Engineer: The target is bacterial small ribosomal subunit protein bS20, and the site is a helical surface with basic and hydrophobic side chains.

Target sequence: MARHKSTEKRDRQSQKKRLSNRSVKSKIRTLTKHVIEALEKGDTETARKALAGAVPAIDKAGGKGIFHKKTASRKVSRLVRKVTAVKT

Starting antibody Fv: VH: EVKLVESGGGLVQPGGSLRLACATSGFTFSDYYMSWVRQPPGKALEWLGFIESKSDGETTEYSASVKGRFTISRDNSQSSLYLQMNTLRAEDSATYYCARELYYGGYFPEYWGQGTLVTVSA VL: DIVMTQSPSSLAVSAGEKVTMNCKSSQSSSEDEEEYLLYAWYQQKPGQSPKLLIYWAIVQASGVPDRFTGSGSGTDFALTISSVQAEDLAVYYCKQSGDSHTFGGGTKLEIK

Analyst: All structures and effects here come from computation rather than experiment. Numbering is sequential along each chain; binder residues carry VH or VL, and unprefixed residues are the target's. Each step is compared with the template, the best design so far.

Engineer: What does VH Y33W do in CDR-H1?

Analyst: The modelled interface deteriorates. Tyrosine only grazes K69, and tryptophan leaves no reliable pose, so the contacts cannot say why.

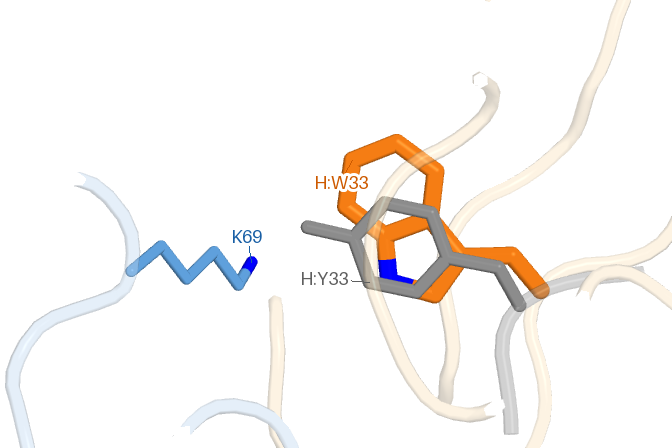
VH Y33W near K69, with the old side chain gray, the new one orange and target residues blue. The close-ups each come from a single predicted structure, whose polar contacts are dashed; the text follows the consensus of the predictions, so the two can differ.

Engineer: And VH Y33S/VL Y55E?

Analyst: The modelled interaction gets much weaker. The template's framework residue VL Y55 rests against V55, where a charge may be unwelcome, but the new pose is uncertain and neither mutation can be blamed alone.

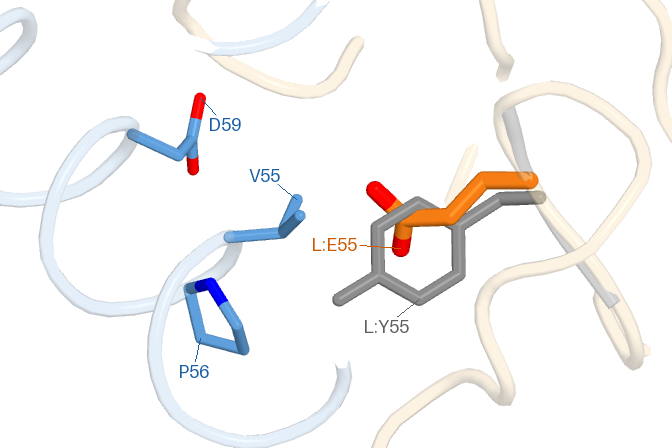
VL Y55E with V55, P56 and D59.

Engineer: What about VH Y104H/VL L37V?

Analyst: The modelled interface improves, and both enter the template. In CDR-H3, tyrosine lies against D59, G62 and K69; histidine packs against D59, G62 and S73 and hydrogen-bonds to D59 and S73. In CDR-L1, valine keeps leucine's contact with V80 and adds S77 and R81, while the VL D66 salt bridge to K49 drops out. Smaller side chains may fit more closely, though the credit cannot be divided.

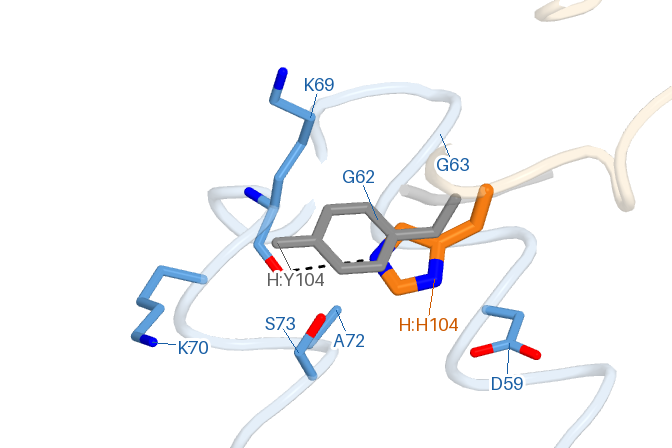
VH Y104H with D59, G62, K69 and S73.

Engineer: How does VH Y103K fare next door?

Analyst: It makes the modelled interaction far weaker, with no dependable pose. Tyrosine leans on K60 and G63, so lysine plausibly trades ring packing for repulsion from K60.

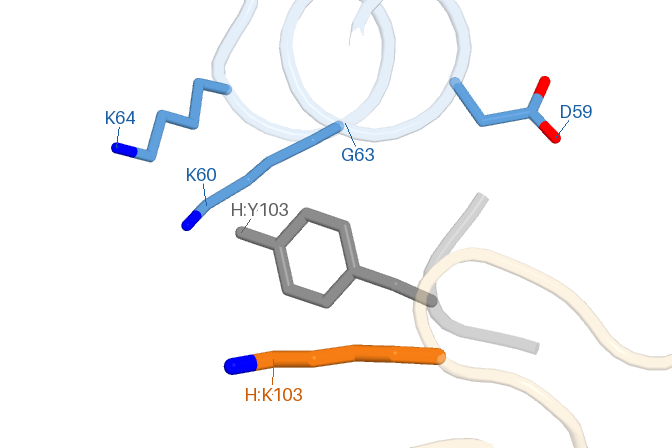
VH Y103K with D59, K60 and G63.

Engineer: And VH Y107N, also in CDR-H3?

Analyst: The modelled interface deteriorates. Tyrosine just brushes S73, while asparagine holds no contact, and the VH E52 salt bridge to K69 disappears. The ring may help position the surrounding loops.

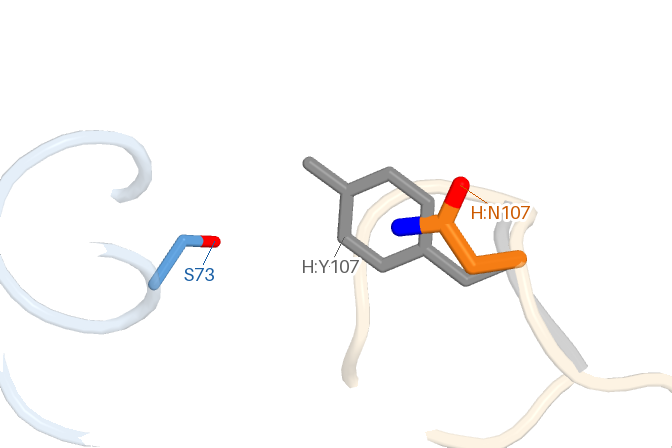
VH Y107N beside S73.

Engineer: What happens with VL V59P in CDR-L2?

Analyst: The modelled interface deteriorates sharply. Valine covers hydrophobic L51 and V55, whereas the proline variant cannot be placed reliably. Proline's constrained backbone may distort the loop.

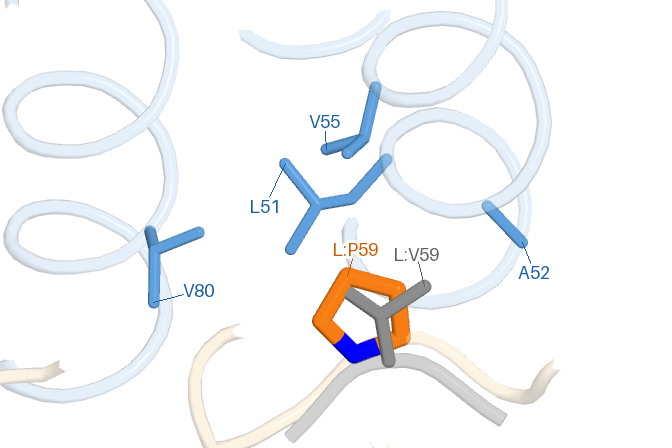
VL V59P with L51 and V55.

Engineer: And VL A57L in that loop?

Analyst: This step improves the modelled interface and is carried forward. Alanine has no consistent contact, and leucine just reaches T84. It may extend the loop's hydrophobic surface, though so light a touch explains little.

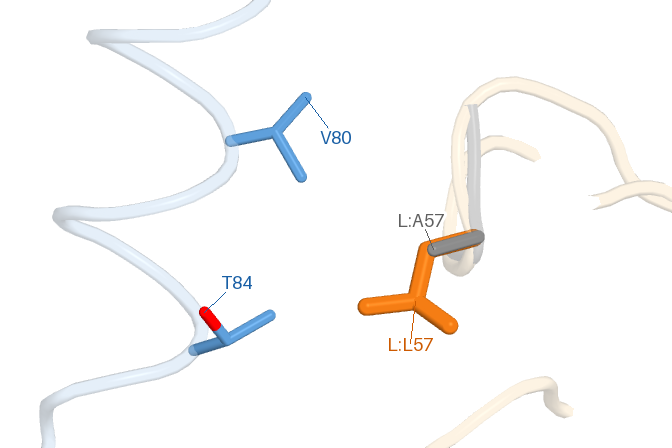
VL A57L with V80 and T84.

Engineer: What does VH H104E do?

Analyst: The modelled interaction becomes much weaker. In the template, histidine hydrogen-bonds to the side chain and backbone of D59 and packs against K69, A72 and S73. Glutamate gives no trustworthy pose, perhaps because D59 repels it.

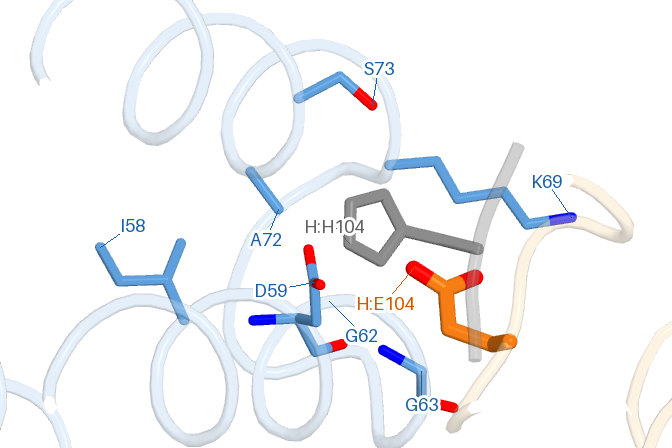
VH H104E with D59, K69, A72 and S73.

Engineer: How about VH Y33Q?

Analyst: The modelled interface deteriorates. Glutamine skims K69 as tyrosine does, and VH D56 even gains a salt bridge to that lysine, so the contacts leave the result unexplained.

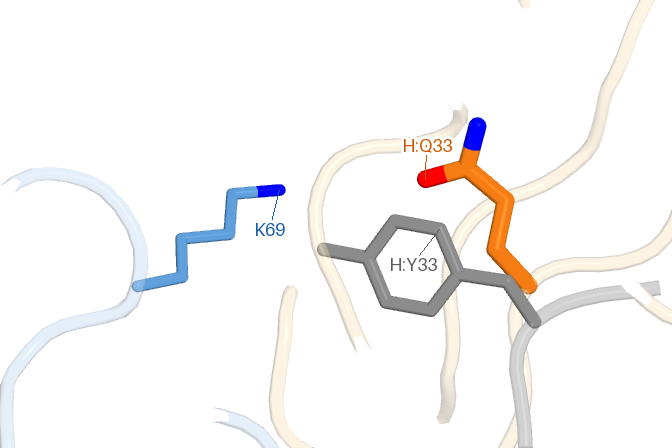
VH Y33Q beside K69.

Engineer: And VL I58E in CDR-L2?

Analyst: The modelled interface deteriorates badly. Isoleucine nestles among L51, V80, V83 and T84, and no convincing pose emerges with glutamate. Burying a charge in this largely nonpolar patch is probably costly.

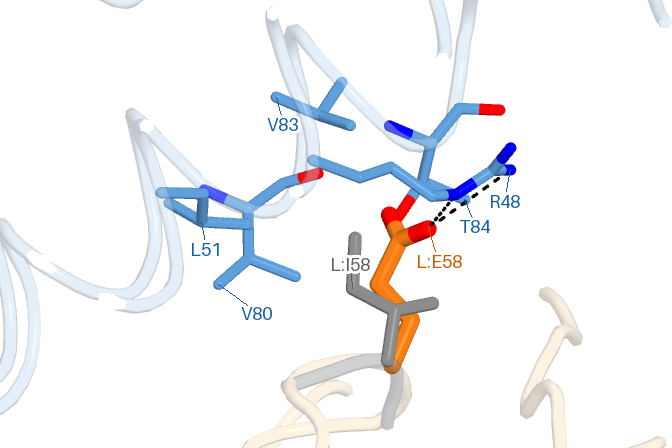
VL I58E with L51, V80, V83 and T84.

Engineer: What follows from VH Y107D?

Analyst: A far weaker modelled interaction. The touch on S73 goes, along with the VH H104 hydrogen bond to D59 and the VL E34 salt bridge to K70. VH D56 replaces VH E52 as K69's partner. Despite some new packing elsewhere, the added charge seems to unsettle the polar network.

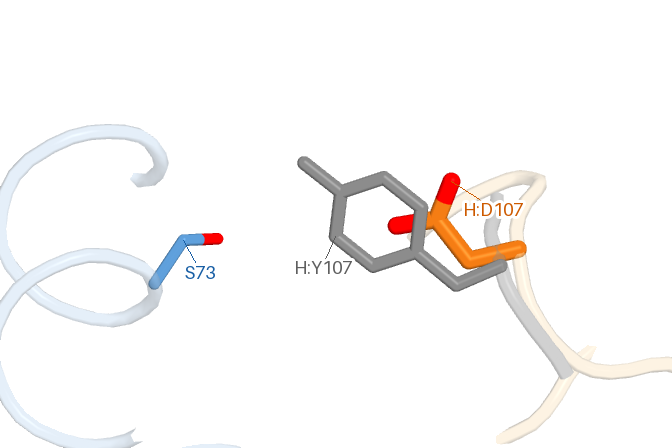
VH Y107D beside S73.

Engineer: And VL W56H in CDR-L2?

Analyst: The modelled interface deteriorates greatly. Tryptophan spans S73, V76 and S77; histidine meets V55 and V76 and hydrogen-bonds to D59. That bond apparently cannot replace the broad ring's coverage of the helix.

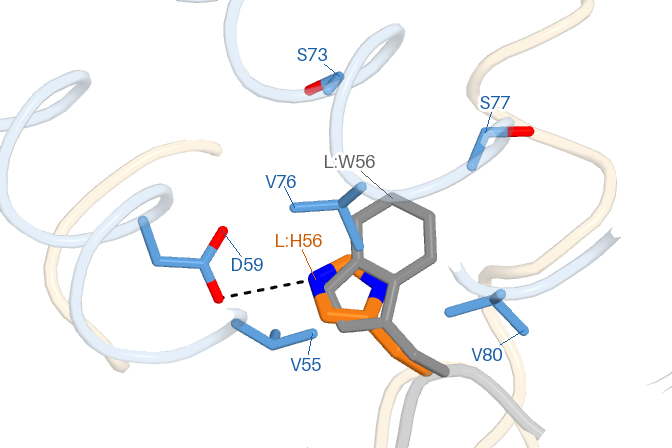
VL W56H with V55, D59, S73, V76 and S77.

Engineer: What about VL E33W in CDR-L1?

Analyst: The modelled interface is essentially unchanged in quality, so the template stays. Glutamate's salt bridge to R78 gives way to packing against K70. VH Y107 gains a hydrogen bond to S73, while VL E34 loses its bridge to K70 and VL V59 its contact with V55. Gains and losses may cancel.

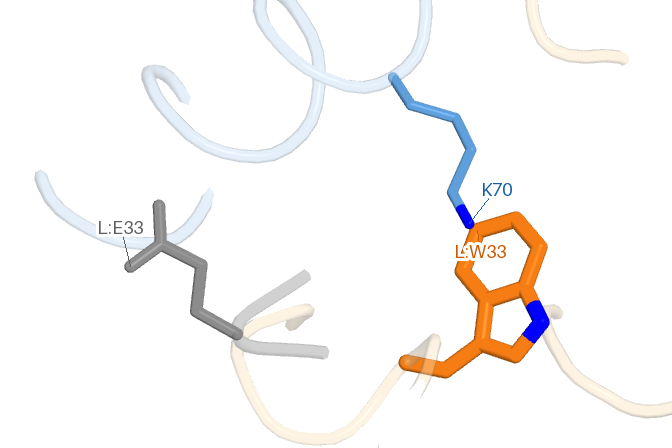
VL E33W near K70, with the old binder laid onto the new pose.

Engineer: And VH Y33R?

Analyst: The modelled interaction gets weaker. Arginine loses tyrosine's light contact with K69, which switches from VH E52 to VH D56, and VH H104 loses its hydrogen bond to D59. With tryptophan and glutamine also falling short, tyrosine's particular shape may matter here.

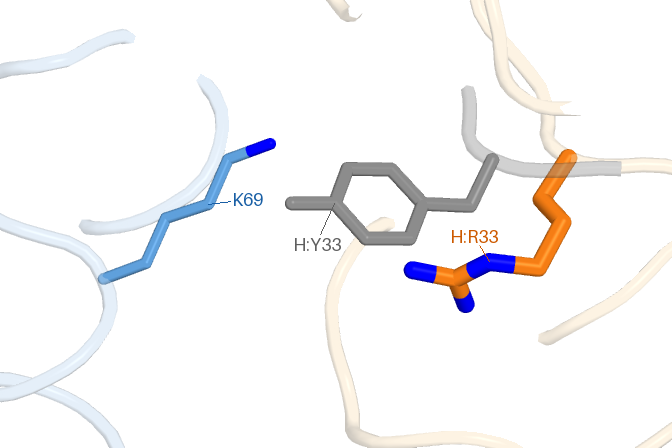
VH Y33R beside K69.

Engineer: How does VH E52G/VL Y55F turn out?

Analyst: The modelled interface deteriorates. Glycine removes the CDR-H2 salt bridge to K69, and phenylalanine only grazes V55 and D59 where tyrosine packs against V55. The VH H104 bond to D59 and the VL W56 contact with S77 also go. Either mutation could be responsible.

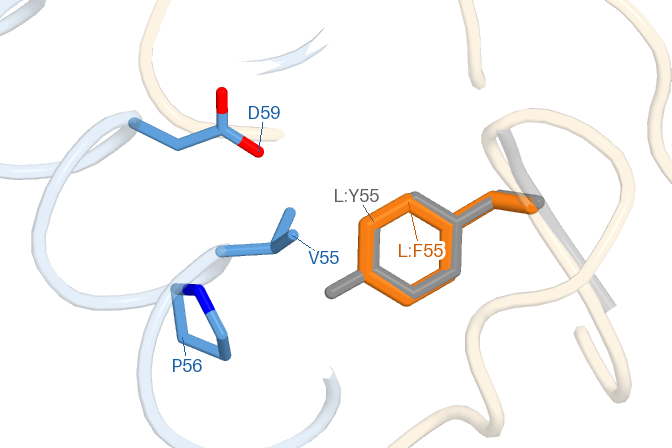
VL Y55F with V55 and D59.

Engineer: And VH Y107M?

Analyst: It weakens the modelled interaction. Methionine loses the touch on S73, and the VH E52 bridge to K69 breaks, although VL W56 gains a hydrogen bond to D59. Asparagine and aspartate cost the same bridge, suggesting a supporting role for tyrosine that hydrophobicity alone cannot fill.

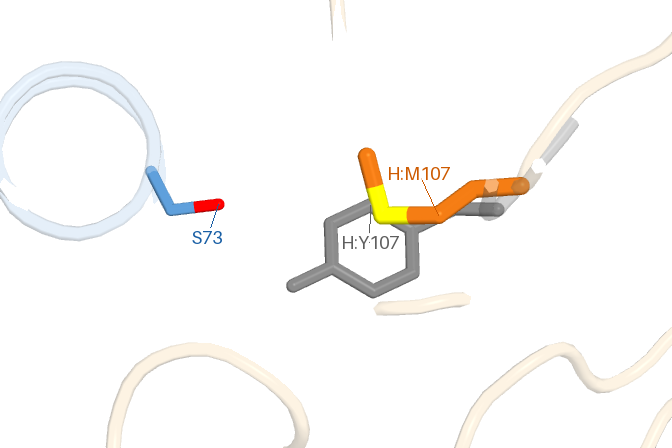
VH Y107M beside S73.

Engineer: What does VL E33K do?

Analyst: The modelled interaction gets stronger, and lysine joins the template. It gives up the R78 salt bridge and finds no lasting partner, but VL E31 gains a backbone hydrogen bond to R81. Charge pairing would suggest the opposite outcome near these arginines, so the loop may be settling differently.

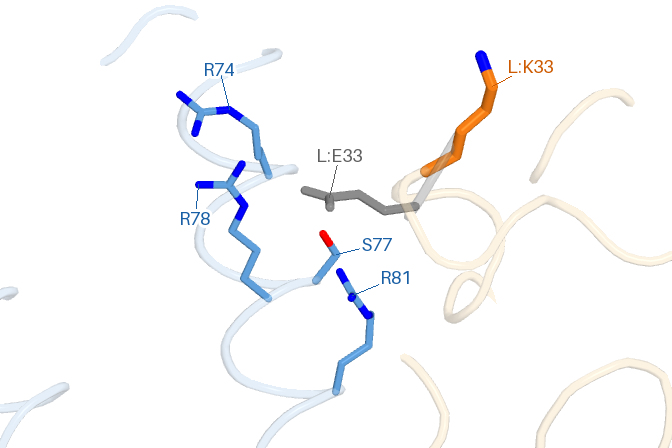
VL E33K with R74, R78 and R81.

Engineer: And VL W56F?

Analyst: The modelled interface deteriorates. Like histidine, phenylalanine contacts V55 and V76 but leaves S73 and S77. VH Y103 shifts from K60 to hydrogen-bond with the backbone of A72 and S73. A single ring appears too small.

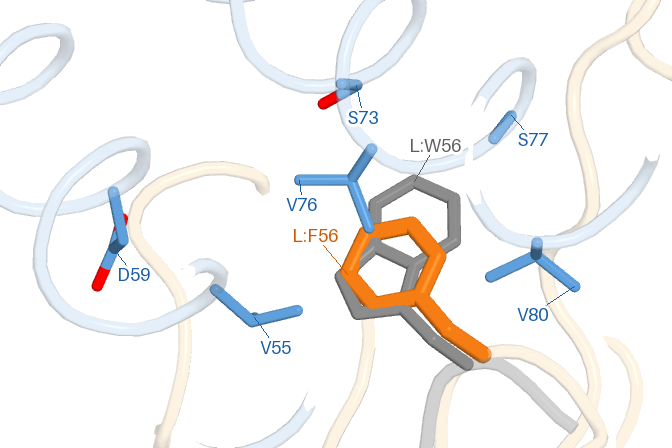
VL W56F with V55, S73, V76 and S77.

Engineer: Which design is best overall?

Analyst: The one carrying VH Y104H and VL E33K/L37V/A57L, whose modelled interface is confidently predicted and much improved over the start.

Its sequence: VH: EVKLVESGGGLVQPGGSLRLACATSGFTFSDYYMSWVRQPPGKALEWLGFIESKSDGETTEYSASVKGRFTISRDNSQSSLYLQMNTLRAEDSATYYCARELYHGGYFPEYWGQGTLVTVSA VL: DIVMTQSPSSLAVSAGEKVTMNCKSSQSSSEDKEEYVLYAWYQQKPGQSPKLLIYWLIVQASGVPDRFTGSGSGTDFALTISSVQAEDLAVYYCKQSGDSHTFGGGTKLEIK

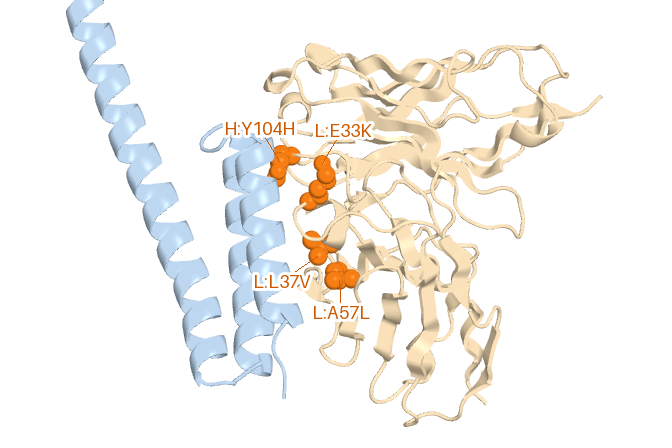
The whole final complex, target pale blue and binder pale orange, with side chains that differ from the start as orange spheres.

Engineer: What does this target want from a binder?

Analyst: The predictions favor hydrophobic coverage from CDR-L2: VL I58 against L51, V80, V83 and T84, VL V59 against L51 and V55, and the large ring of VL W56 across S73, V76 and S77. VL Y55 and compact VL V37 flank them, and leucine is preferred to alanine at VL 57.

On the polar side, they favor VH H104 beside D59, aromatic VH Y103 against K60, and VH E52 and VH Y33 holding K69 by a salt bridge and a hydrogen bond, with VH Y107 as likely support. At VL 33, lysine outdoes glutamate despite the basic surroundings.

They disfavor charge in the hydrophobic patch, proline at VL 59, smaller rings at VL 56, like charges facing D59 or K60, and replacing the VH tyrosines merely because their direct contacts look slight.